Interviewer: The target is 2-dehydro-3-deoxy-D-gluconate 5-dehydrogenase from the Terrabacteria group.

Target sequence: MFTKNFALEMAPYGILANAIAPGGIITAGTSNLSADGAADEQMKAMLEKFARQIPLGRMGNLDDIGKVAVFLASQAADYMTGSLVVVDGGRLLA

Starting nanobody, numbered sequentially: DVQLVESGGGLVQPGGSLRLSCAASESILRNHIMAWYRQGPGEQRELVAVIAVGGITPYADSVKGRFTISRDNAKNMVYLLMSNLRPEDTAVYYCNRGSRTPWGQGTQVTVSS

Designer: All structures and binding effects here are predictions from computer models, not measurements.

Interviewer: What do Ala52Leu, Pro58Ile and Gly98Trp do to the nanobody?

Designer: In CDR2, Ala52 has no steady contact, while Pro58 rests on target Met46 and Phe50. Gly98, in CDR3, only grazes the target. The mutant is expected to enhance affinity and becomes the best design so far. Leu52 reaches target Gly24 and Phe50, and Ile58 keeps proline's partners. Trp98 packs against target Thr30, Ser31, Met43 and Leu47 and hydrogen-bonds to Asp40. Filling empty space probably helps, though no single mutation can take the credit.

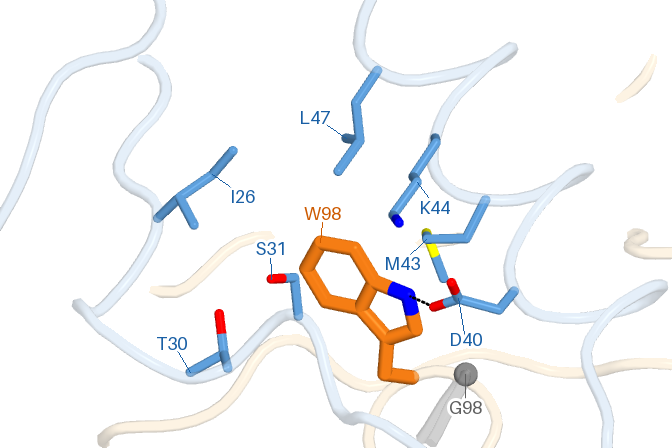
Gly98Trp near target Asp40, Met43 and Leu47, with the old side chain gray, the new orange and target residues blue. In every panel, a dashed line is a polar contact in that particular model; some don't hold up in repeat predictions, and the text doesn't count them.

Interviewer: What about Asn31Thr, Ile33Met and Val50Tyr?

Designer: Asn31's backbone hydrogen-bonds to target Thr27, Ile33 touches target Ile26 and Met43, and Val50 meets target Met43 and Met46. Predicted affinity falls sharply. No reliable pose emerges, so crowding by tyrosine is only a guess.

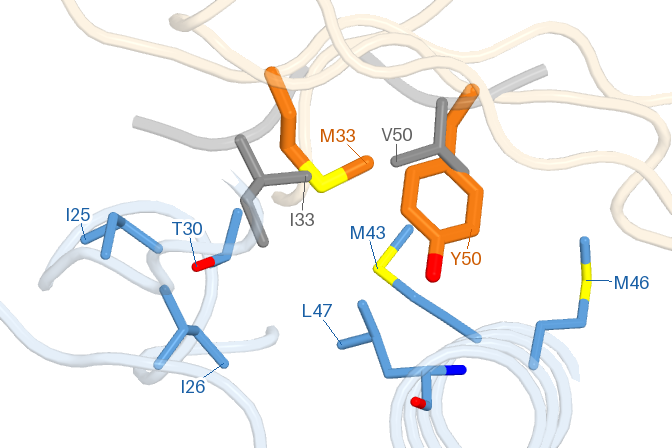
Val50Tyr and Ile33Met beside target Ile26, Met43 and Met46.

Interviewer: And Asn31Asp, Leu52Phe, Ile56Leu and Ser99Tyr?

Designer: Asn31 and Leu52 sit as before. Ile56 contacts target Gly23, Phe50 and Arg91, while Ser99 lies against target Ala39 and hydrogen-bonds to Asp40. These are expected to reduce affinity greatly. The binding position is uncertain, but tyrosine may be too large for serine's place.

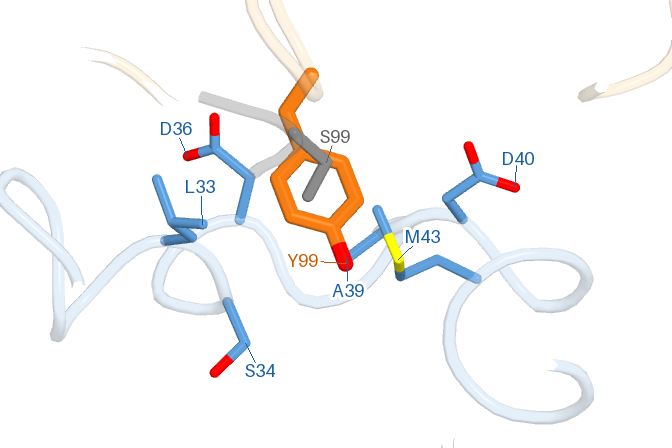
Ser99Tyr near target Asp36, Ala39 and Asp40.

Interviewer: Suppose we combine Leu52Ala, Val53Ile and Ile58Pro?

Designer: Two undo earlier mutations beside target Phe50, and Val53 rests on target Ile25. Affinity is expected to drop. Ile53 keeps its partner and adds a backbone hydrogen bond to target Gly24, and Pro58 retains its contacts, but Ala52 loses target Gly24 and Phe50. That lost packing may outweigh the new bond.

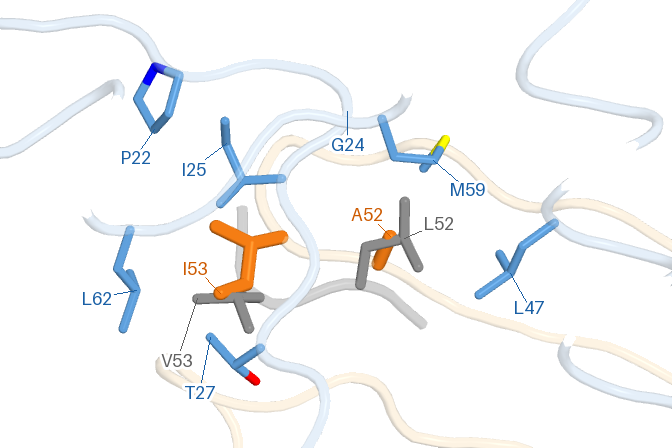
Val53Ile and Leu52Ala near target Gly24 and Ile25.

Interviewer: How about Leu52Ile alone?

Designer: Leucine spans target Gly24 and Phe50. The swap is expected to leave affinity about the same, so Leu52 stays. Isoleucine holds only Gly24, suggesting that this position's contact with Phe50 is dispensable.

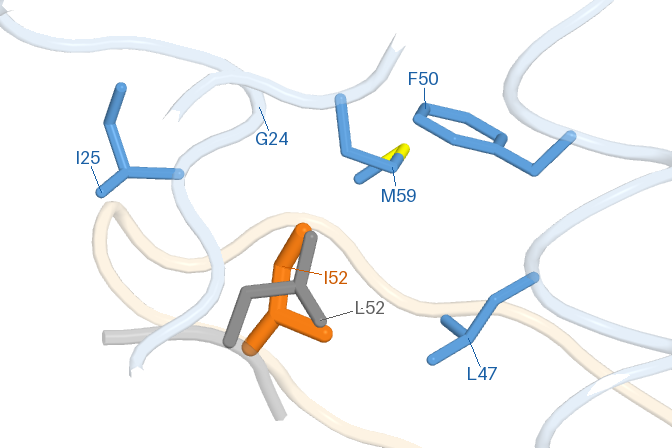
Leu52Ile near target Gly24 and Phe50.

Interviewer: What comes of Ile33Ala, Val50Thr, Leu52Met and Ser99Tyr?

Designer: The first three replace side chains packed against target Ile26, Met43, Met46, Gly24 and Phe50, and the last replaces the serine bonded to target Asp40. A large reduction in affinity is expected. Without a dependable pose, I can only suspect thinner hydrophobic packing or tyrosine's bulk.

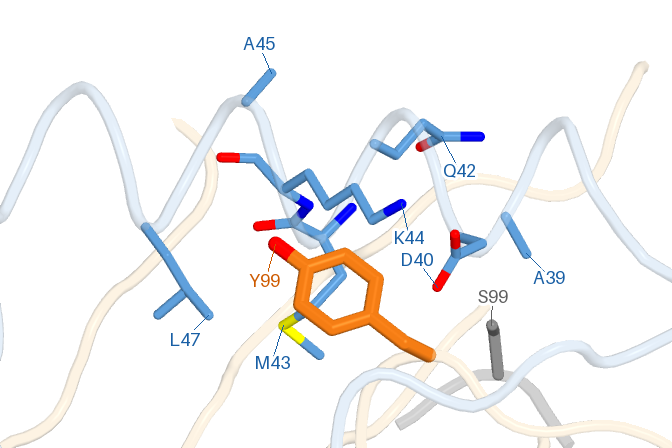
Ser99Tyr laid onto the earlier design's pose, near target Ala39, Asp40 and Met43.

Interviewer: And Val50Thr, Ile58Val, Tyr59Gly and Ser99Ile?

Designer: Val50 and Ile58 both press on target Met46, which Tyr59 only brushes, and Ser99 adjoins target Asp40. This set is expected to reduce affinity steeply, again with no trustworthy pose. Every mutant with a larger residue at nanobody position 99 has fared badly, though always alongside other mutations.

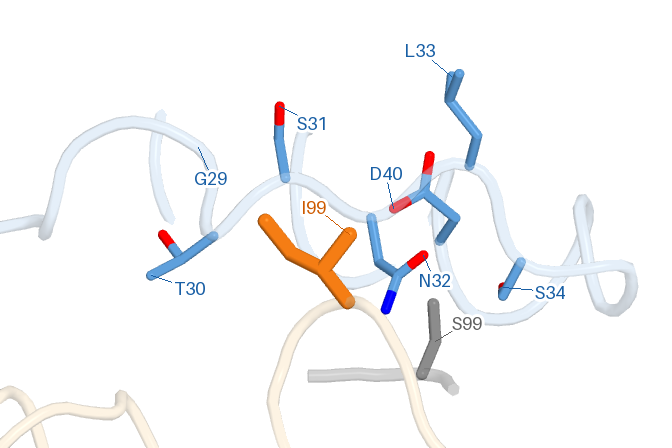
Ser99Ile laid onto the earlier design's pose, near target Leu33, Ser34 and Asp40.

Interviewer: What does Gly54Phe do?

Designer: This CDR2 glycine hardly reaches target Pro22 and Gly23. The mutation is expected to enhance affinity, and we keep it. The ring settles against target Pro22, Ile25 and Leu62, apparently covering a hydrophobic patch that glycine leaves unused.

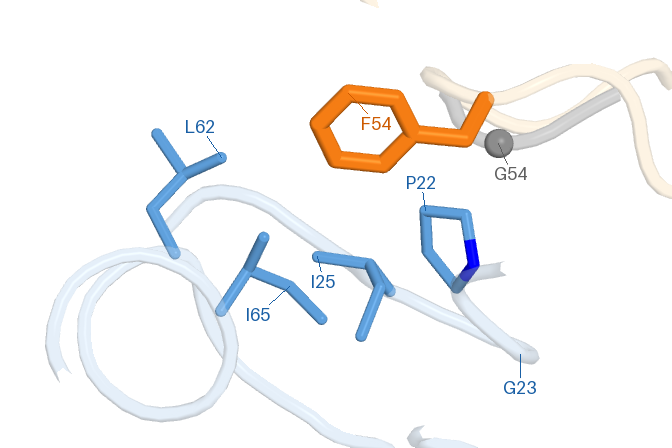
Gly54Phe near target Pro22, Ile25 and Leu62.

Interviewer: What of Phe54Asn, Ile58Pro, Trp98Gly and Arg100His?

Designer: Phe54 covers that patch, Ile58 meets target Met46 and Phe50, and Trp98 lies among target Thr30, Met43 and Leu47. Arg100 packs against target Leu33 and shares a backbone hydrogen bond with it. Together they are expected to reduce affinity substantially. The nanobody shifts, and of the four only Pro58 stays in real contact. Losing both aromatic anchors is a likely cause.

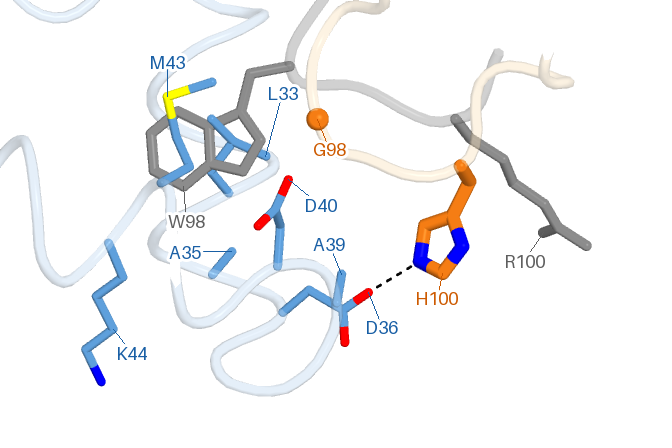
Trp98Gly and Arg100His near target Leu33, Asp36 and Asp40.

Interviewer: And Ser99Ala by itself?

Designer: In the best design so far, Ser99 now only skims target Thr30 and Leu33 through Ala35. Alanine is expected to enhance affinity and is carried forward. It packs against target Ala39 and Asp40 and forms a backbone hydrogen bond with Asp36, while nanobody Thr101 gains one with target Ser34. A small methyl group seems to let CDR3 nestle closer.

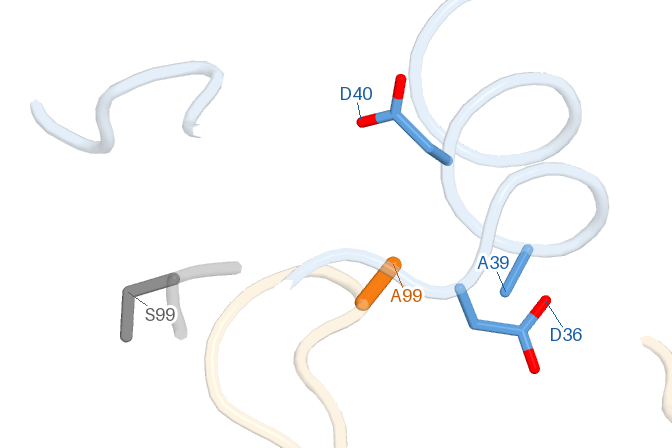
Ser99Ala near target Asp36, Ala39 and Asp40, with the old binder laid onto the new pose.

Interviewer: How do Ala35Ile, Leu52Phe and Val53Pro fare?

Designer: Nanobody Ala35 scarcely meets target Met43, Leu52 touches target Gly24, and Val53 touches target Thr27. Expected affinity is much lower. Ile35 reaches Met43, Phe52 moves to target Leu47 and Met59, and Pro53 keeps Thr27. However, framework Arg45 loses its salt bridge to target Asp36 and its backbone bond to Gln42, so the added bulk may unseat the nanobody.

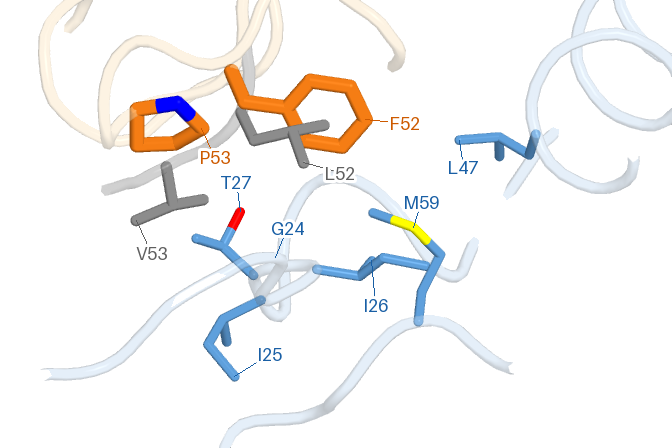
Leu52Phe and Val53Pro near target Thr27, Leu47 and Met59.

Interviewer: What about Ile33Leu?

Designer: This CDR1 isoleucine leans on target Ile26. Little change in affinity is expected, and it stays for now. Leucine contacts target Met43 instead, seemingly an even trade of hydrophobic partners.

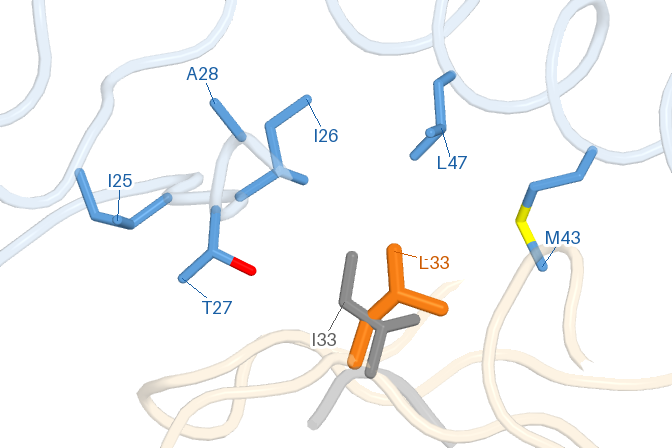
Ile33Leu near target Ile26 and Met43.

Interviewer: And Val53Ser?

Designer: Valine sits against target Thr27. Serine is expected to reduce affinity. It hydrogen-bonds to Thr27, but nanobody Leu52 loses target Gly24. The new bond probably fails to repay the lost packing and the cost of stripping water from a hydroxyl.

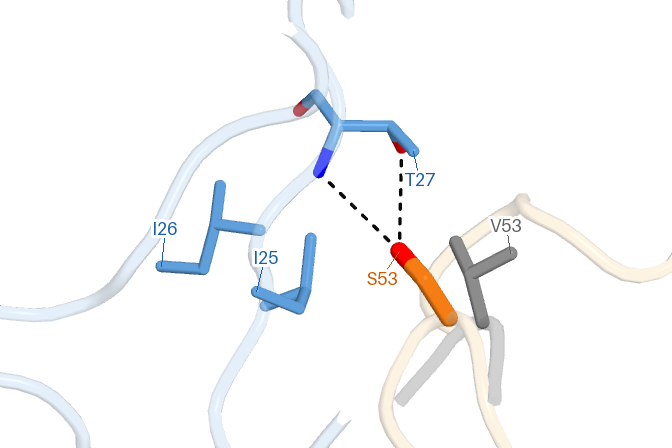
Val53Ser near target Ile25, Ile26 and Thr27.

Interviewer: What happens with Leu29Ile, Ile33Leu, Met34Ile and Arg100Ile?

Designer: Leu29 and Met34 have no steady target contact, Ile33 touches target Ile26, and Arg100 now just grazes target Ser34 and Ala35. The combination is expected to enhance affinity, and all four are kept. Ile29 and Ile34 remain out of contact, nanobody Leu33 meets target Met43, and Ile100 packs against target Leu33. That last hydrophobic pairing is a plausible contributor, but it is not isolated.

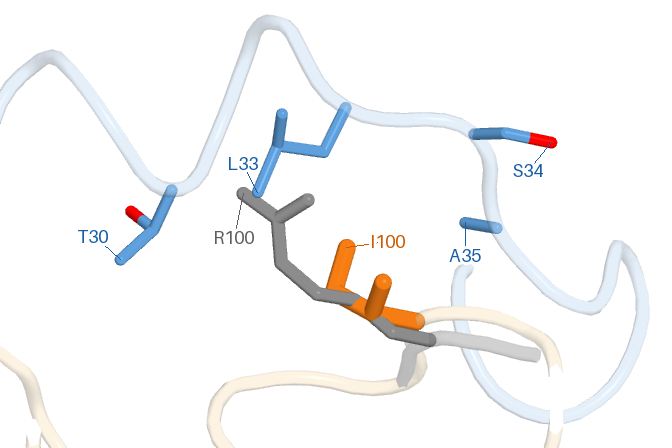
Arg100Ile near target Leu33, Ser34 and Ala35.

Interviewer: And Asn31Ser, His32Tyr, Ile58Glu and Ile100Val?

Designer: Asn31 bonds to target Thr27, which His32 only brushes. Ile58 lies on target Met46 and Phe50, and Ile100 on target Leu33. Here the prediction is a steep loss of affinity. Those main contacts survive, and Tyr32 adds target Gly29, so contacts alone don't explain it. Burying glutamate's charge against hydrophobic residues may be the cost.

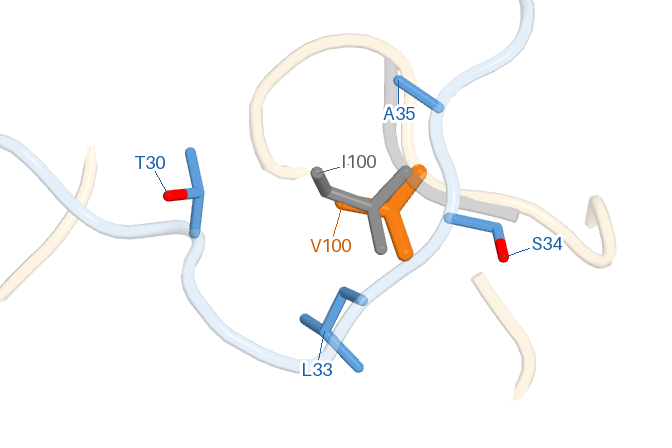
Ile100Val near target Thr30 and Leu33.

Interviewer: What does Ala35Val do?

Designer: Nanobody Ala35 is barely within reach of target Met43. Valine is expected to reduce affinity greatly. It gets no better hold on Met43, while nanobody Asn31 loses its bond to target Thr27 and Arg45 its salt bridge to target Asp36. As with isoleucine here, a branched side chain may disturb how the nanobody sits.

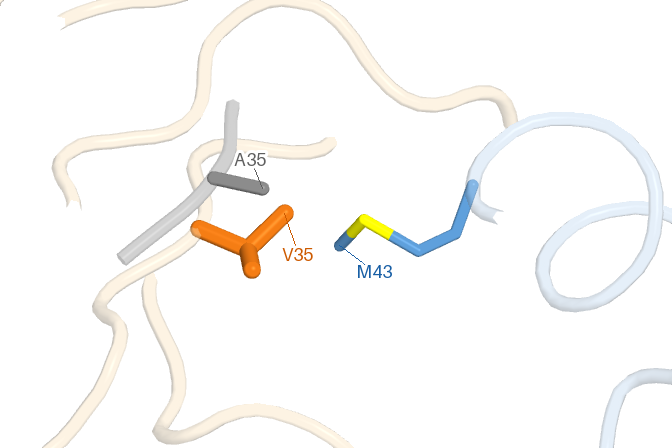
Ala35Val beside target Met43.

Interviewer: Which design is best overall?

Designer: The one carrying Leu29Ile, Ile33Leu, Met34Ile, Ala52Leu, Gly54Phe, Pro58Ile, Gly98Trp, Ser99Ala and Arg100Ile. It is expected to enhance affinity greatly over the start, with moderate confidence in the interface.

Final sequence: DVQLVESGGGLVQPGGSLRLSCAASESIIRNHLIAWYRQGPGEQRELVAVILVFGITIYADSVKGRFTISRDNAKNMVYLLMSNLRPEDTAVYYCNRWAITPWGQGTQVTVSS

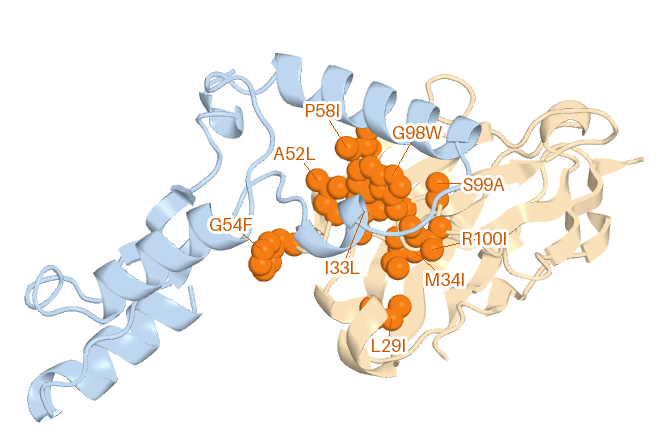
The final complex, with the target pale blue, the binder pale orange and side chains differing from the start as orange spheres.

Interviewer: So what does this target want from a binder?

Designer: The predictions favor hydrophobic coverage: Phe54 on target Pro22, Ile25 and Leu62, and Trp98 by target Met43 and Leu47, bonded to Asp40. Aliphatic side chains suit nanobody positions 33, 50, 52, 53, 56, 58 and 100. Small Ala99 accompanies backbone bonds to target Ser34 and Asp36, while nanobody Arg45 and Asp61 form salt bridges with target Asp36 and Lys49.

The predictions disfavor enlarging nanobody Ala35 or putting serine at 53. Less certainly, since these come in combinations, avoid bulk at 99, charge at 58, replacing Val50, and removing the two aromatic anchors.